Q: The target is a YabP/YqfC family sporulation protein from Eubacteriales: MTQVHFYDQTCVHVDGYRQIVSFDTTQVLLRCKKNMLVIEGNALRIASFDEAEITVRGDIAAVRWKVEEAEKHA

The starting binder is an antibody Fv: VH: QVQLQESGAELMKPGASVKLSCKTSGYDITEHIMEWLKQRPGHGLEWVGEIYPKFGYIKYNEKFKGRATFTADTSSNMAYMQLSSLTTEDSAIYYCARINTEGRYSDIYWGQGTSVTVSS VL: DIVMTQSPSSLSVSAGEKVTLSCKSSQSDLPEKLLKLLLAWYQQKPGQAPKLLIYGASTRYSGVPDRFTGSGSGTDFTLTISSVQAEDLAVYYCQNVIFDPKTFGAGTKLELK

Where do they meet?

A: Mostly along the target's strands. The heavy chain covers Q19, R31, M36 and K66 to E69, while the light chain covers a hydrophobic patch of F23, I46 and F49. Target residues have no prefix, and H: and L: mark the heavy and light chains, each numbered sequentially rather than by an antibody scheme. Every structure here, and every gain, loss or tie, is a computational estimate, not a measurement.

Q: Each step modifies the incumbent, the best design so far. What does H:Y57R + H:E102D + L:F99W do?

A: H:Y57 hydrogen-bonds to S22 and rests on L29 and M36, H:E102 bonds to Q19 and salt-bridges R31, and L:F99 touches F23 and D24. The variant is a far poorer predicted binder. It has no reliable modelled placement, so contacts cannot explain the loss.

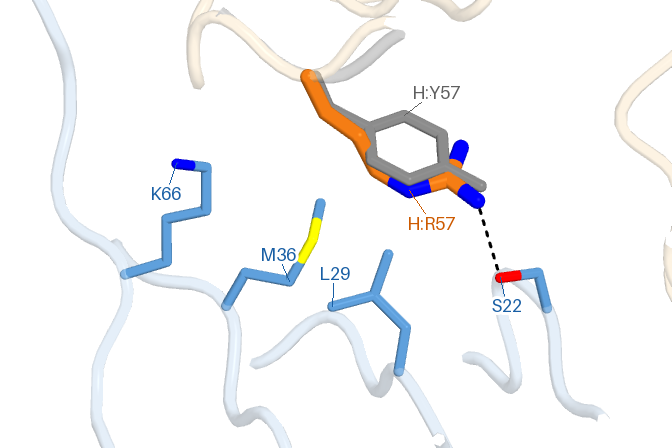
H:Y57R near S22, L29 and M36, with the old side chain gray, the new one orange and target residues blue. Each close-up shows one of several predicted models, with close polar atoms joined by dashes; only those that persist from model to model count as bonds in the text.

Q: What about H:Y52M + H:K54N + H:G103Y?

A: H:Y52 hydrogen-bonds to R31 and touches M36, H:K54 meets E68 and E69 near the like-charged R31, and H:G103 has a backbone hydrogen bond with Q19. This step is predicted to diminish binding sharply. The asparagine gains a bond to E68, but methionine gives up R31, which may matter more.

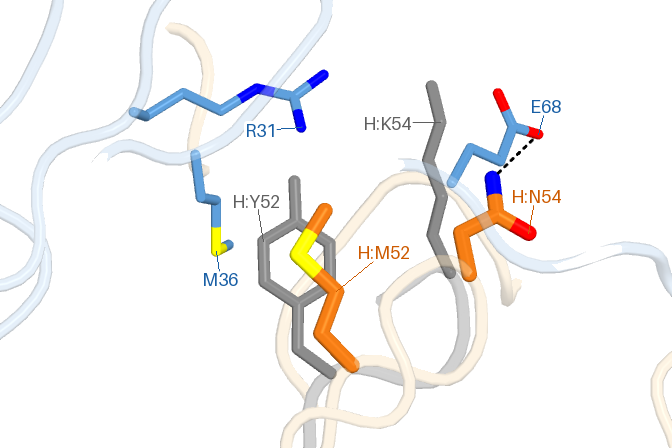
H:K54N and H:Y52M with R31, M36 and E68.

Q: And H:T101S, where the threonine only grazes Q19 and R31?

A: Predicted binding is essentially unchanged, so the incumbent stays. Serine is similarly peripheral. H:Y105 loses its contacts with Q19 and I20, suggesting that they are dispensable.

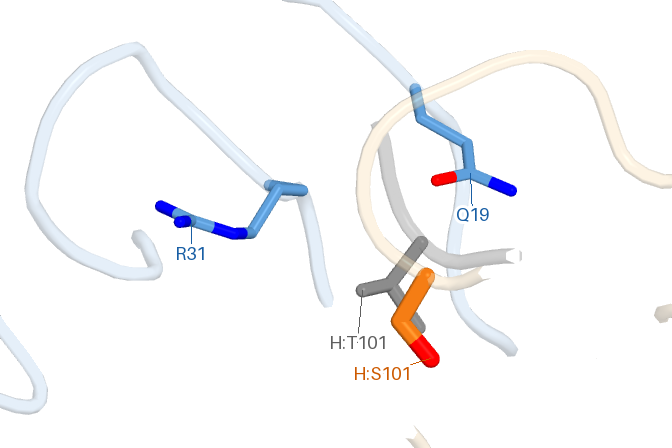
H:T101S beside Q19 and R31.

Q: How does H:Y57G + H:N100P + L:L34I fare?

A: H:Y57 contacts S22, L29 and M36, H:N100 has a backbone bond with Q19, and L:L34 lies against F23, I46 and F49. The combination is predicted to destabilize the complex greatly. No dependable pose emerges, so blaming the missing ring or proline's rigid backbone would be conjecture.

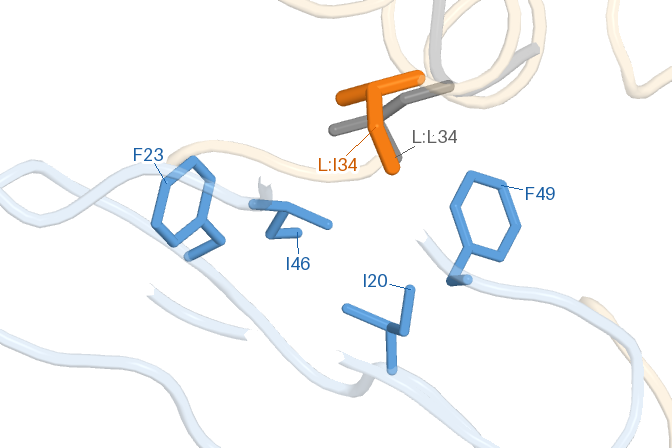
L:L34I among I20, F23, I46 and F49.

Q: In CDR-H2, H:F55 nestles among R31, N35, M36 and K66 to E68. What happens with H:F55I?

A: It is a much poorer predicted binder. Isoleucine retains only M36 and K66, and the backbone bond to K66 goes. A branched side chain is still hydrophobic, but probably cannot span this surface as a flat ring does.

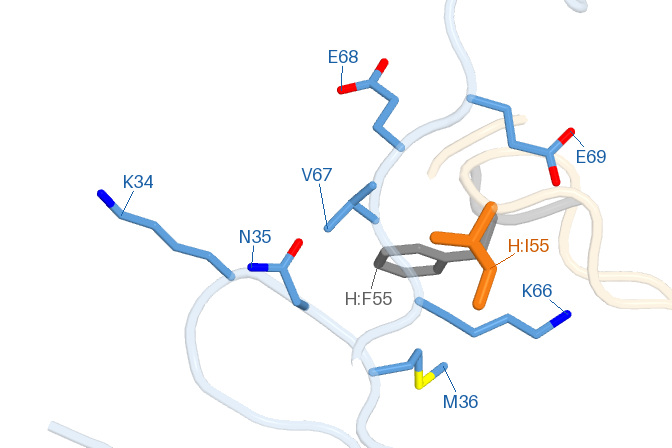
H:F55I with N35, M36 and K66 to E69.

Q: In CDR-L3, L:F99 leans on F23 and D24. What does L:F99Q do?

A: It is predicted to boost binding and joins the incumbent. Glutamine still touches F23 but leaves D24, and L:L38 now reaches F23 too. Removing the ring may let the light chain settle better around F23.

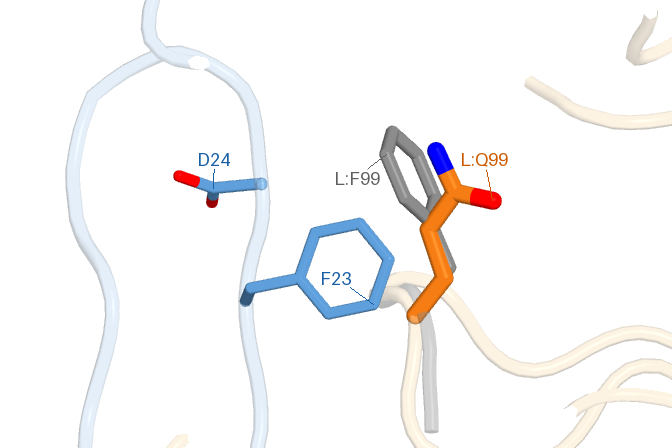
L:F99Q beside F23 and D24.

Q: On that background, what of H:I33Y + H:K54Y + H:E102D?

A: H:I33 skims V21, H:K54 meets E68 and E69, and H:E102 engages Q19 and R31. The set is predicted to diminish binding severely, leaving no trustworthy pose to interpret. H:E102D has accompanied this result before, but is not isolated in either step.

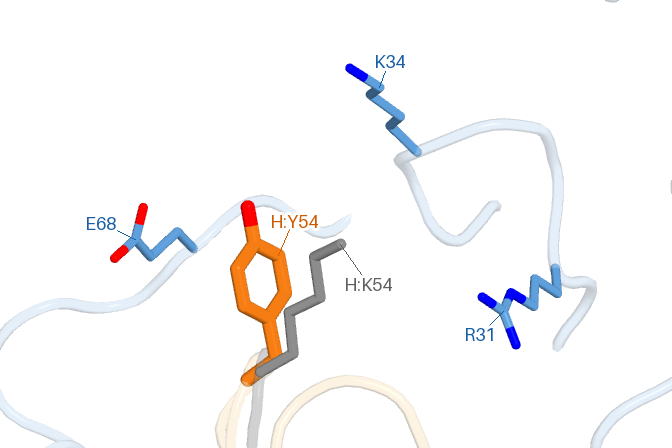
H:K54Y near R31, K34 and E68.

Q: And H:I33L + L:I98L + L:D100S?

A: H:I33 hardly reaches V21, L:I98 touches I20, S22 and F23, and L:D100 bonds to the F23 backbone close to the like-charged D24. This is a better predicted binder, and all three substitutions carry forward. H:L33 and H:Y52 now sit against V21, and H:E31 salt-bridges R31. S22 trades its hydrogen bond with H:Y57 for bonds with L:L98, L:S100 and H:E50. Less repulsion at D24 and a closer fit at V21 plausibly both contribute.

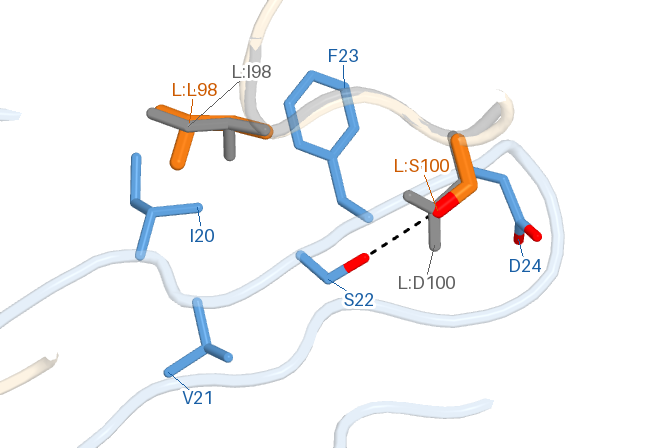
L:I98L and L:D100S along I20 to D24.

Q: What comes of H:F55H + H:K59Q + H:T101N?

A: H:F55 spans R31, N35, M36, K66 and V67, H:K59 salt-bridges D24, and H:T101 now touches V21. The step is predicted to destabilize the complex strongly. Histidine covers less, glutamine bonds to Q27 instead, and although asparagine makes a backbone bond with R31, H:E31 and H:Y52 lose their bonds to it. Reduced packing and broken charge pairs could each be responsible.

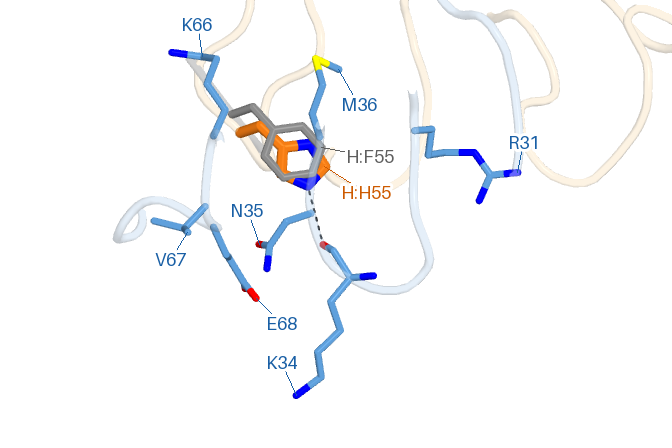
H:F55H with R31, N35, M36 and K66.

Q: How about H:Y52D + H:K59H + L:D29S?

A: H:Y52 contacts V21, R31 and M36, H:K59 pairs with D24, and L:D29 brushes R45. The result is a poorer predicted binder. The new aspartate salt-bridges R31, but H:E31 stops doing so, and histidine scarcely reaches D24. The new charge pair seems merely to replace an old one while other contacts are lost.

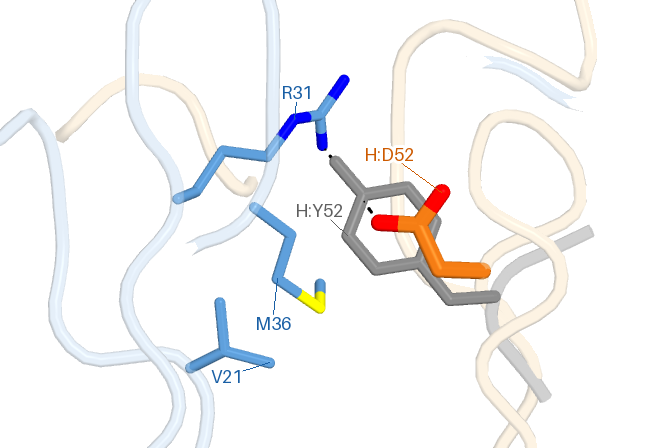
H:Y52D beside V21, R31 and M36.

Q: What does H:K54G + H:R104L + L:L98I give?

A: H:K54 meets E68 and E69, H:R104 grazes Q19, and L:L98 contacts I20, S22 and F23. Predicted binding stays about level, and the incumbent is retained. Glycine keeps the backbone bond to E69, H:L104 makes one with Q19, and isoleucine reproduces the contacts of L:L98. These positions look tolerant, though opposing effects could cancel.

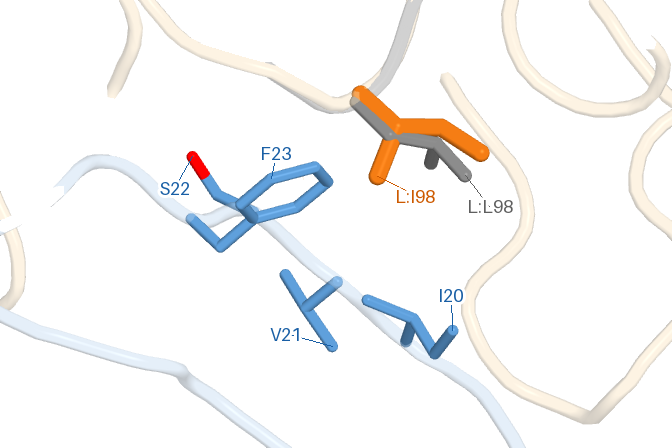
L:L98I alongside I20 to F23.

Q: And H:R104L + H:Y105N + L:L37F?

A: H:R104 lies at the fringe of Q19, H:Y105 touches Q19 and bonds to the I20 backbone, and L:L37 rests on F49. Together the substitutions are predicted to stabilize the complex, and all enter the incumbent. H:N105 makes no lasting contact, but H:L104 reaches F49, D50 and E51, while L:F37 stays on F49. H:T101 now bonds to Q19 and I20, and H:E102 meets R18. CDR-H3 appears to reseat itself. Since H:R104L was also in the preceding tie, any benefit from it probably depends on its companions.

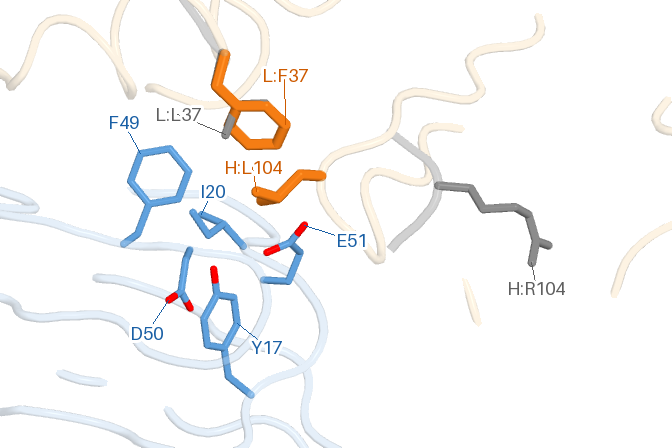
H:R104L and L:L37F near F49, D50 and E51, with the old binder overlaid on the new pose.

Q: H:F55 still lies among R31, N35, M36 and K66 to E68. What about H:F55L?

A: It is predicted to diminish binding greatly. Leucine holds only N35, M36 and V67, and R31 loses its bonds to H:E31 and H:Y52. The phenyl ring may both fill its own site and position its neighbours.

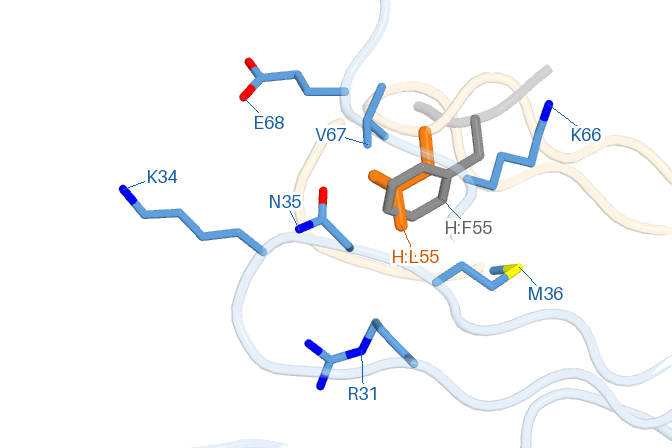
H:F55L with R31, N35, M36 and V67.

Q: What follows from H:K54Y + H:N100E + L:D29E?

A: H:K54 contacts E68 and E69, while H:N100 and L:D29 just brush Q19 and R45, respectively. This is a far poorer predicted binder. Tyrosine keeps E68 and E69, and neither glutamate finds a steady partner. The cost may be indirect, as the H:E31 salt bridge and the backbone bond between H:T101 and Q19 disappear.

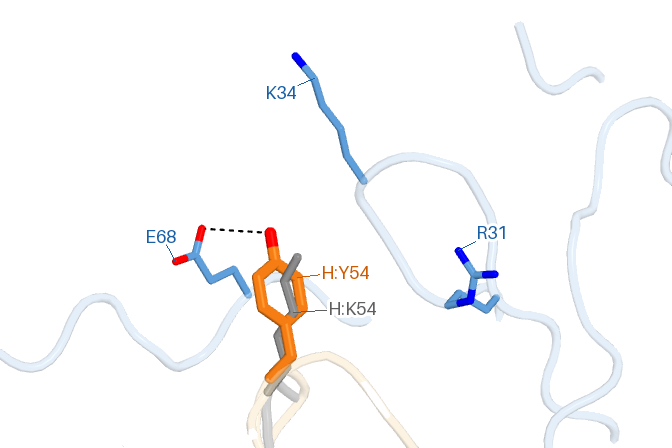
H:K54Y beside R31, K34 and E68.

Q: And H:Y52D + H:K54E + H:T101F?

A: H:Y52 touches V21 and bonds to R31, H:K54 meets E68 and E69, and H:T101 bonds to Q19 and I20. The step is predicted to destabilize the complex severely. Phenylalanine lacks threonine's hydroxyl, but the pose is too uncertain to establish a cause.

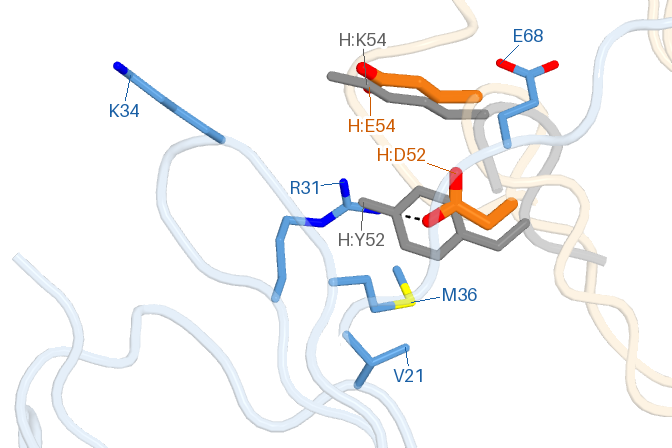
H:K54E and H:Y52D with V21, R31 and E68.

Q: How does H:K54R + H:F55H + L:L38F compare?

A: H:K54 lies on E68, H:F55 occupies its site around M36 and K66, and L:L38 touches F23. The variant is a much poorer predicted binder. Arginine salt-bridges E68 but approaches the positive K34, histidine bonds to the K34 and K66 backbones, and L:F38 keeps F23. The new polar contacts apparently fail to repay the ring's lost packing on R31 and E68 and the bonds lost by H:E31, H:E50 and H:T101.

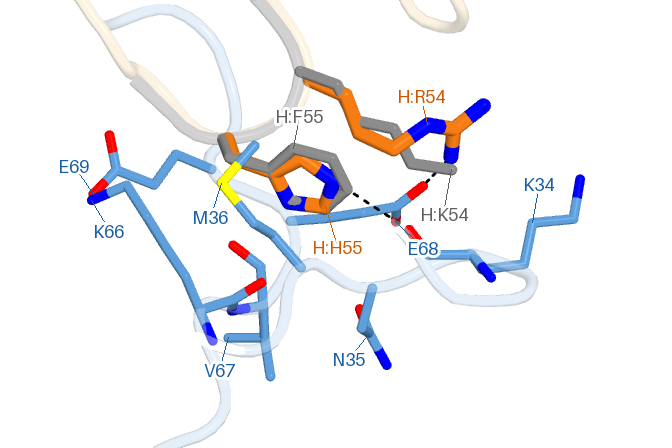
H:F55H and H:K54R near K34, M36, K66 and E68.

Q: In CDR-H1, H:L33 sits against V21. What does the reversion H:L33I do?

A: It is predicted to diminish binding. Isoleucine still touches V21, but H:T101 loses its backbone bond with Q19, and L:K102 its bond to S22. Leucine's shape seems to help the surrounding loops align.

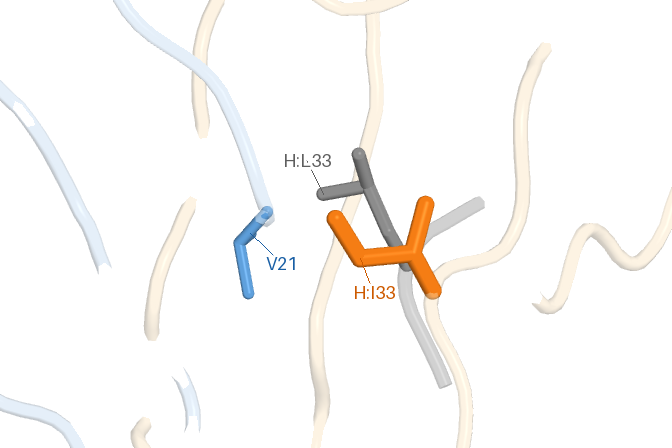
H:L33I beside V21.

Q: Which design comes out best overall?

A: The incumbent carrying H:I33L + H:R104L + H:Y105N + L:L37F + L:I98L + L:F99Q + L:D100S, a far better predicted binder than the start, with a confidently modelled interface. Its sequence is: VH: QVQLQESGAELMKPGASVKLSCKTSGYDITEHLMEWLKQRPGHGLEWVGEIYPKFGYIKYNEKFKGRATFTADTSSNMAYMQLSSLTTEDSAIYYCARINTEGLNSDIYWGQGTSVTVSS VL: DIVMTQSPSSLSVSAGEKVTLSCKSSQSDLPEKLLKFLLAWYQQKPGQAPKLLIYGASTRYSGVPDRFTGSGSGTDFTLTISSVQAEDLAVYYCQNVLQSPKTFGAGTKLELK

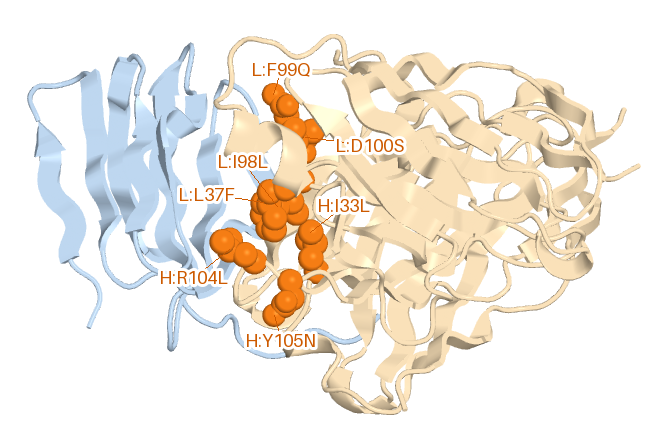
The whole final complex, with the target pale blue, the binder pale orange and side chains that differ from the start as orange spheres.

Q: So what does this target want from a binder?

A: The predictions favor phenylalanine at H:55 against M36 and K66 to E68, leucine over isoleucine at H:33 against V21, and glutamine over phenylalanine at L:99 beside F23. Single substitutions support each of these.

Less directly, they favor hydrophobic cover for F23, I46 and F49 from L:L34, L:F37, L:L38, L:L98 and H:L104. They also favor matched polar partners: H:E31 and H:Y52 for R31, H:K59 for D24, a small neutral L:S100 for S22, and hydrogen bonds from H:T101 to Q19 and I20.

They argue against aliphatic replacements at H:55, and probably histidine too. With evidence only from combined substitutions, they also discourage an acid beside D24, shortening H:E102, and giving up H:Y52, H:Y57 or H:K59. A new salt bridge is not favored when it comes at the price of established packing and bonds.